# Fitting a minibinder to a STAS/SEC14 domain-containing protein

The starting design is a 71-residue minibinder that rests its second and third helices against a largely helical patch of its target, a STAS/SEC14 domain-containing protein from Actinomycetota. All structures and changes in binding described here are computed, not measured.

Target sequence: MRCEWLEENGLRFLCVDYRGGLSKDEMLTLLEQQVGEVEAAGHGARVLILVDPNDRPHPDFLDAVKHAYRERMDPAGAKVAFVGVSGIGRSVVRGLQLMAGGLGALAFPARDKALEYLAR

Starting design: DALAEARRLFAEAARRLEAGEKTVDVTVPIPDEPGKTASSRLTLAKARILADDDLDADELEFLIKNFFTPQ

Predicted starting complex, target first:
């Protein structure tokens, strides 16, 4: 499953896997699943997002991400960690940090570092 | 040129925020769009992201074009 709740070392988190060459429409569907699960958790969901290195997002997906994070993820208090980010993907994460609303989003080189951040 | 001006403005905003201003509004030229500008209201944390020496020209252009508000 590309969007599922997991538990590791007492941490419950939503794992969202964007890897594997998803089409624009598949990525948009996964984004809605991600946001829906975050909202259903109420407030303060911990989210681990897996991406392929050096993927350049489709402009429509980037626009949807910006809207979803500003209007839905951030108001729900989501804490987000990215793994696999490199190249232009790093700029996307930095851009999300620039958006209003204080989104807690950081990129990590490895899954275990991301989970340490999410556990804090 | 446009990016050099943006870097100067971001560094100046960071200094003002370090000195105690709560927010600083910046308006910068949009790369490759003559006469057009984009704006952002910066907190200290945002200014530090934008003033980071590790941001290369392509990244900074991407951020201005995609995450600032066109004027």
């Amino acid at each position: 499953m590309r969007c599922e709740w997991l538990e590791e070392n007492g941490l419950r988190f939503l794992c969202v896997d964007y890897r594997g060459g998803l089409s624009k429409d598949e990525m948009l569907t996964l984004l809605e699943q991600q946001v829906g699960e975050v909202e259903a958790a109420g407030h303060g969901a911990r989210v681990l997002i897996l991406v392929d290195p050096n993927d350049r997002p489709h402009p429509d997906f980037l626009d949807a991400v910006k809207h979803a994070y500003r209007e839905r993820m951030d108001p729900a208090g989501a804490k987000v960690a990215f793994v696999g980010v490199s190249g232009i993907g790093r700029s996307v994460v930095r851009g999300l940090q620039l958006m209003a609303g204080g989104l807690g989003a950081l990129a990590f080189p490895a899954r275990d570092k991301a989970l340490e951040y999410l556990a804090r | 040129d446009a990016l050099a001006e943006a870097r100067r403005l971001f560094a100046e905003a960071a200094r003002r925020l370090e000195a105690g201003e709560k927010t600083v509004d910046v308006t910068v030229p949009i790369p490759d769009e003559p006469g057009k500008t984009a704006s952002s209201r910066l907190t200290l944390a945002k200014a530090r992201i934008l003033a980071d020496d590790d941001l290369d020209a392509d990244e900074l252009e991407f951020l201005i074009k995609n995450f600032f508000t066109p004027q």

From binder helix 2, K46, I49 and L50 gather around target L98, while D52 forms a salt bridge with target R94. Binder L55, in the following loop, also leans on R94. In helix 3, E59 hydrogen-bonds to target S91, and F62, L63, N66 and F67 cover a mostly nonpolar surface that includes target L62, I88, V92 and M99.

Each round applies its swaps to the working design, meaning the best binder so far.

## Round 1

Q: What happens with I to Y at position 49 and F to H at position 62?

A: The pair gives a large predicted loss and is dropped. Binder I49 lay against target R94, Q97 and L98, and F62 against target L62, I88, S91 and V92, but the variant cannot be placed reliably. Polar histidine may suit that greasy patch poorly, or tyrosine may be too bulky; the effects cannot be separated.

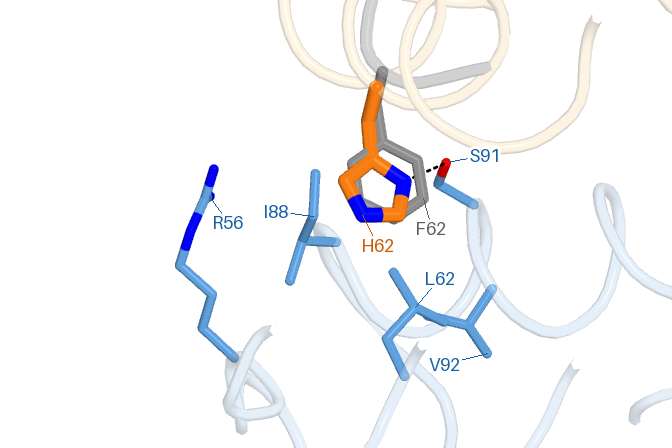
F to H at position 62 near target I88, S91 and V92, with the old side chain gray, the new one orange and target residues blue. The close-ups each come from a single predicted structure, whose polar contacts are dashed; the discussion ignores those that don't recur across predictions.

## Round 2

Q: How does K to G at position 46, in helix 2, fare?

A: It scores above the working design and is kept. Lysine touched target L98 and hydrogen-bonded to its backbone, whereas glycine only grazes it. Binder F67 gains target V92, while binder L63 loses L98. Removing the long side chain may let the helices settle differently.

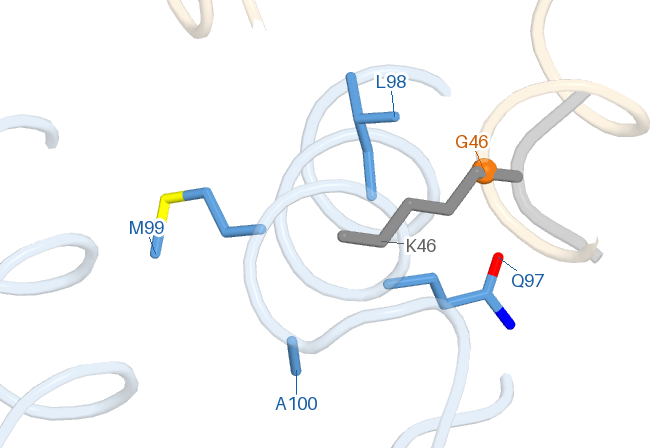
K to G at position 46, beside target Q97, L98 and M99.

## Round 3

Q: What does I to L at position 49, in helix 2, do?

A: The swap is predicted to be neutral, so isoleucine stays. Both side chains touch target Q97 here, and their matching size and nonpolar character probably make them interchangeable in this setting.

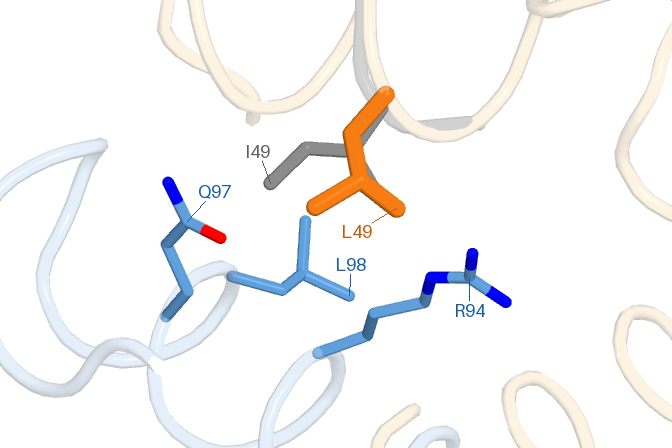
I to L at position 49, with target R94, Q97 and L98.

## Round 4

Q: And L to I at position 63, in helix 3?

A: It scores about level with the working design and is not adopted. The side chain's contact shifts from target R94 to S91, and binder E59 loses its hydrogen bond to S91, with no evident net cost.

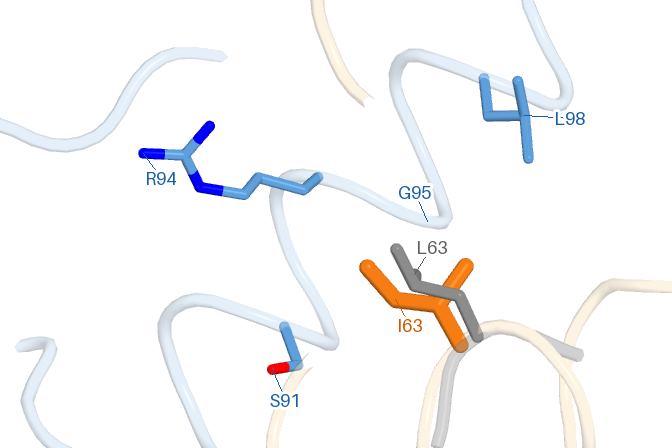
L to I at position 63, among target S91, R94, G95 and L98.

## Round 5

Q: What follows from N to T at position 66, in helix 3?

A: The variant is less likely to bind, by the model, and N66 remains. Both residues touch target L62 and make a backbone hydrogen bond to target K66, so the contacts do not explain the loss.

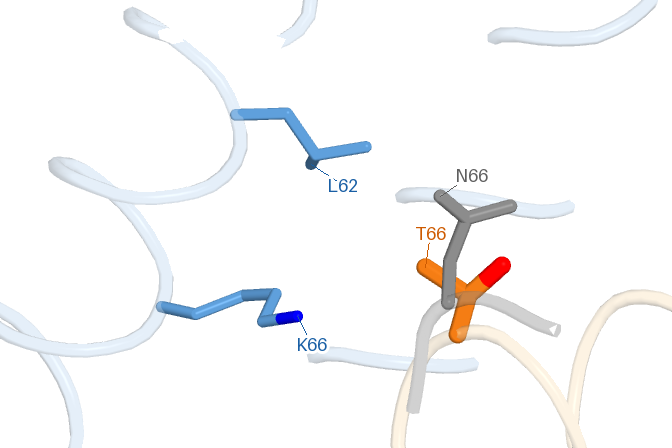
N to T at position 66, next to target L62 and K66.

## Round 6

Q: How does the design respond to F to G at position 67, in helix 3?

A: It scores far below the working design, which keeps F67. The ring spanned target K66, V92, G95, L96 and M99; with glycine, no dependable binding arrangement emerges. That broad nonpolar contact probably anchors the helix.

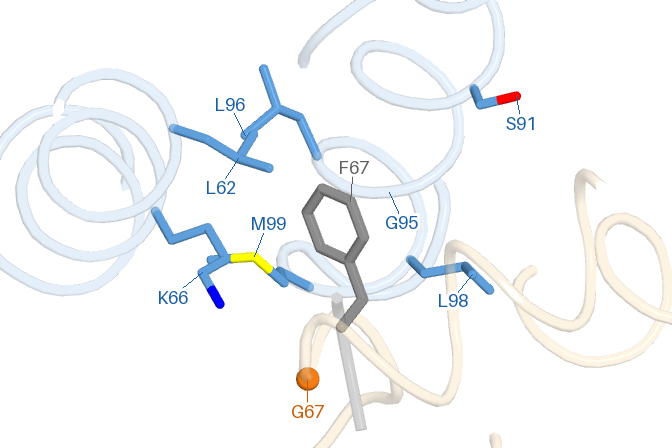
F to G at position 67, with target K66, G95, L96 and M99.

## Round 7

Q: What comes of E to Q at position 59, in helix 3?

A: This is a predicted gain, and Q59 joins the working design. Glutamate formed salt bridges with target R90 and R94 and a hydrogen bond to S91. Glutamine instead hydrogen-bonds to the backbone of target G87 and has a backbone hydrogen bond to S91. Its amide can donate a hydrogen bond, as a carboxylate cannot, which may seat the helix better. Elsewhere, binder D58 gains a salt bridge with target R56, binder L63 meets S91, and binder F67 reaches target L62.

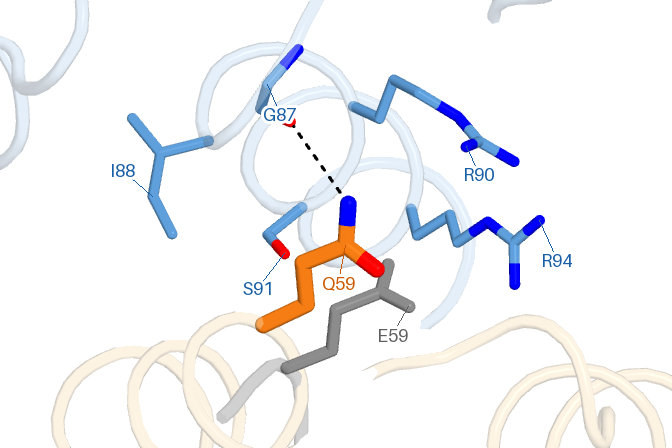
E to Q at position 59, near target G87, R90, S91 and R94.

## Round 8

Q: What is the effect of L to V at position 55, in the loop?

A: The swap is predicted to be deleterious and is set aside. Valine still touches target R94, and binder Q59 even adds contacts with target S91 and R94. The contacts give no clear cause, though the shorter side chain may cover the arginine less well.

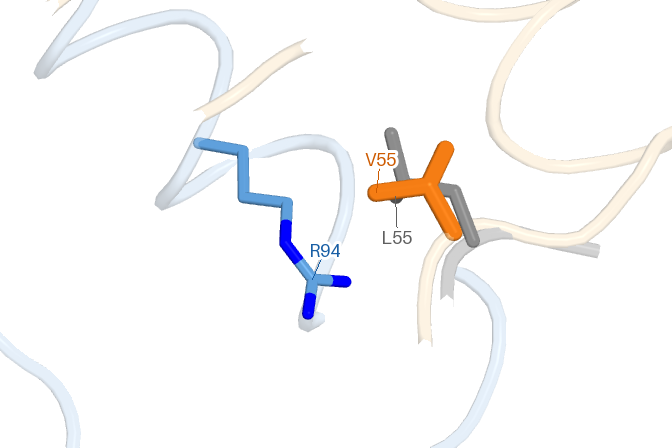
L to V at position 55, beside target R94.

## Round 9

Q: What about I to L at position 49 together with A to D at position 57?

A: The result is a large predicted gain, and both swaps carry forward. Like isoleucine in the working design, L49 touches target R94, Q97 and G102, but it gives up L98 and adds a backbone hydrogen bond to R94. Position 57, in helix 3, has no lasting target contact before or after. Binder L55, Q59 and F62 gain contacts with target R90, G87 and R56 respectively, while binder D52 loses its salt bridge to R94.

Extra negative charge may suit this arginine-rich site. Still, neither swap can take sole credit, since leucine alone was neutral in an earlier design and aspartate is untested alone.

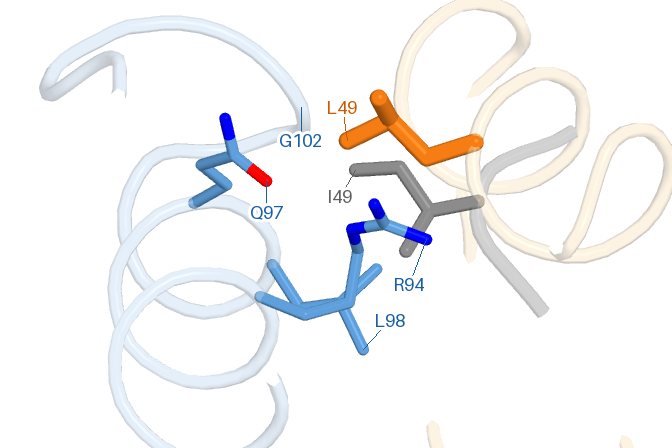
I to L at position 49, with target R94, Q97, L98 and G102.

## Round 10

Q: How does Q to Y at position 59 turn out?

A: Binding becomes much less likely, by the model, so Q59 stays. Tyrosine touches target G87, I88 and R90 and hydrogen-bonds to R90, but lacks glutamine's bond to the G87 backbone. Binder D52 regains its salt bridge, while binder D58, L55 and L49 lose contacts with target R56, R90 and R94 respectively. The bulky ring may push the interface out of register.

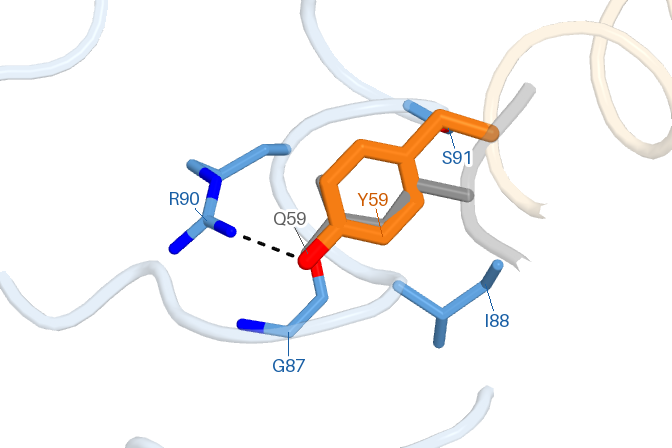
Q to Y at position 59, near target G87, I88, R90 and S91.

## Round 11

Q: What does L to D at position 55 bring?

A: It brings a predicted loss, and leucine is retained. Leucine lay along target R90 and R94, whereas aspartate finds no stable partner. Binder D54 also loses its salt bridge to R90, and binder F62 leaves target R56. Opposite charge apparently cannot replace nonpolar contact with the arginines' stems.

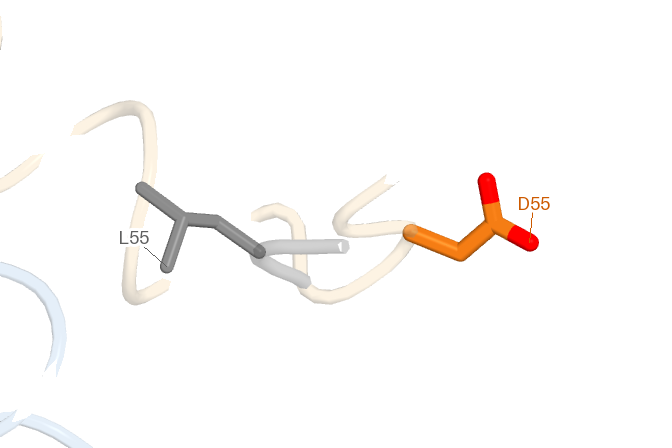
L to D at position 55, with the old binder overlaid on the new pose and no target residue near enough to draw.

## Round 12

Q: What happens when L to F at position 42 accompanies L to K at position 55?

A: Together they score far below the working design, and neither is kept. In strand 2, F42 rests on target L98, which leucine only brushed. K55 loses leucine's hold on target R90 and R94, and binder F62 loses target R56. Repulsion between lysine and the arginines is plausible, though F42 may contribute.

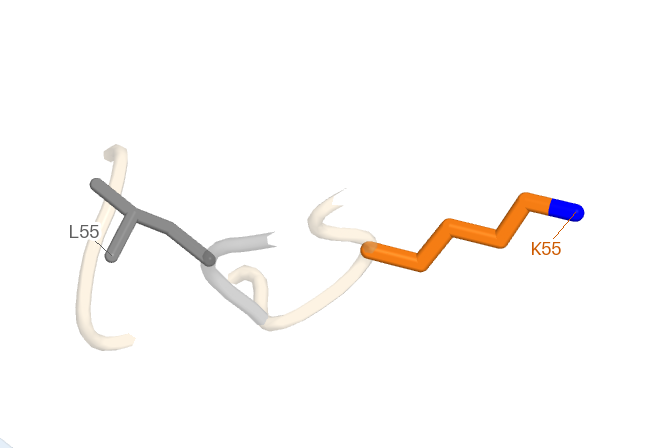
L to K at position 55, with the old binder overlaid on the new pose and no target residue within drawing range.

## Round 13

Q: How do A to D at position 45 and D to W at position 53 fare?

A: The pair is predicted to be deleterious and is discarded. Position 45, in helix 2, touches target G102 either way. In the loop, tryptophan forfeits the salt bridge from D53 to target R94 and makes no lasting contact, while binder L49 stops resting on R94. The lost charge pair is a likely cause, but it is not isolated.

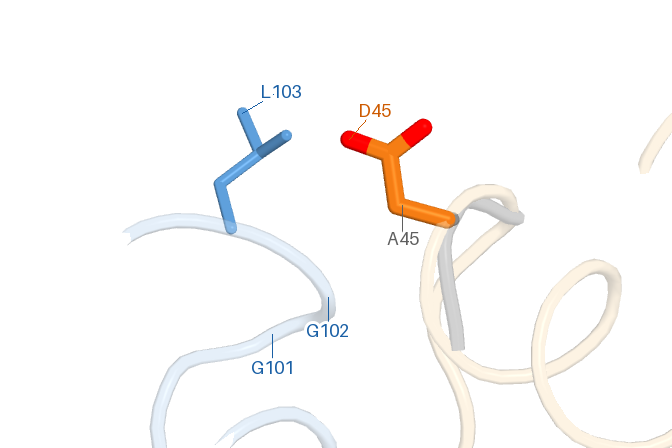
A to D at position 45, beside target G101, G102 and L103.

## Round 14

Q: Where does L to E at position 55 leave the design?

A: The variant scores below the working design, so L55 stays. Glutamate touches target R94 and forms a salt bridge with it, but lacks leucine's contact with target R90, and binder L63 loses R94. The new charge pair seems a poor trade for leucine's wider coverage.

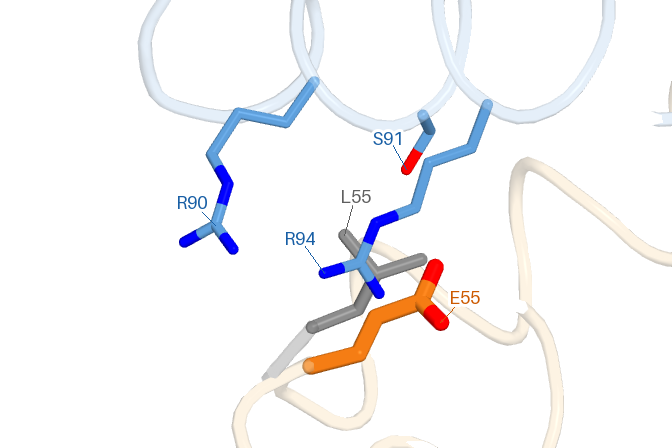
L to E at position 55, with target R90, S91 and R94.

## Round 15

Q: What does L to I at position 63 do in the current working design?

A: This time it is a large predicted loss and is rejected. Leucine touched target R94 and L98; isoleucine meets S91 instead. Binder L49, L55 and Q59 lose contacts with target R94, R90 and G87 respectively, although binder D52 gains R94 and binder F68 gains L98. The swap was neutral in round 4, suggesting that the changes kept since leave less room for a side chain branched near the backbone.

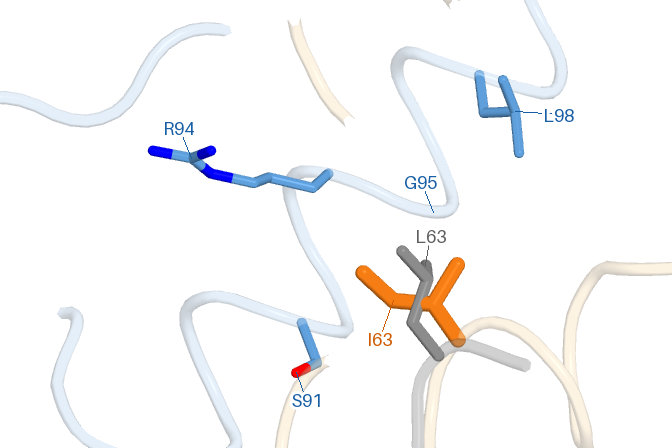
L to I at position 63, near target S91, R94, G95 and L98.

## Round 16

Q: What results from L to M at position 49 with F to W at position 67?

A: The combination is predicted to be strongly deleterious and is dropped. L49 touched target R94, Q97 and G102, and F67 touched target L62, K66, V92, G95 and M99. The variant's placement is too uncertain to compare. Tryptophan may overfill its site, but flexible methionine could share the blame.

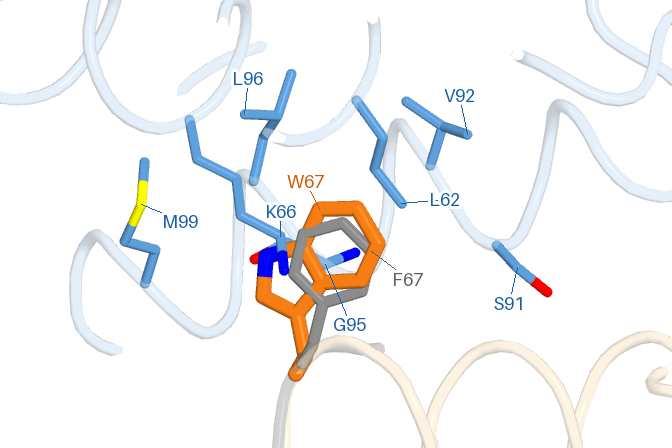
F to W at position 67, among target L62, K66, V92, G95 and M99.

## Round 17

Q: How does L to R at position 63 fare?

A: By the model, the variant is far less likely to bind, and L63 remains. Leucine sat against target R94 and L98, while arginine yields no trustworthy complex. A long, positive side chain probably fits poorly between another arginine and a leucine.

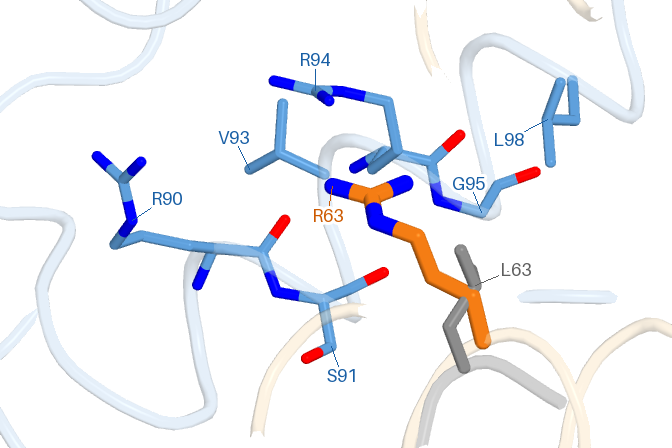
L to R at position 63, with the variant overlaid on the earlier pose near target S91, R94, G95 and L98.

## What this target wants

The best design overall comes from round 9 and scores far above the start. It carries K to G at position 46, I to L at position 49, A to D at position 57 and E to Q at position 59.

Final design: DALAEARRLFAEAARRLEAGEKTVDVTVPIPDEPGKTASSRLTLAGARLLADDDLDDDQLEFLIKNFFTPQ

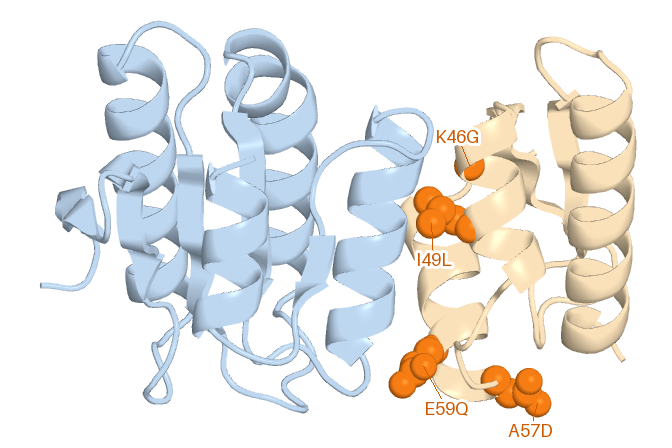
The whole final complex, with the target pale blue, the binder pale orange and side chains that differ from the start as orange spheres.

The predictions favor a nonpolar face on binder helix 3, with F62 and F67 covering the patch around target L62 and V92, and L63 against target R94 and L98. The evidence is direct for F67 and L63, while F62 is changed only in a pair. Along the same helix, glutamine is preferred at 59, where it bonds to the backbone of target G87, and asparagine is preferred to threonine at 66.

Around the target's arginines, the predictions favor both charge and nonpolar cover. Binder D53, D54 and D58 supply salt bridges, while position 55 does best as leucine, lying across target R90 and R94. Glycine is favored over lysine at binder position 46, and L49 with D57 is favored as a pair.

The predictions argue against charged or shorter residues at 55, tyrosine at 59, arginine at 63 (or isoleucine, in the final setting) and removing the ring at 67. An added salt bridge is no assurance of a predicted gain, so weigh each new contact against what the rest of the interface gives up.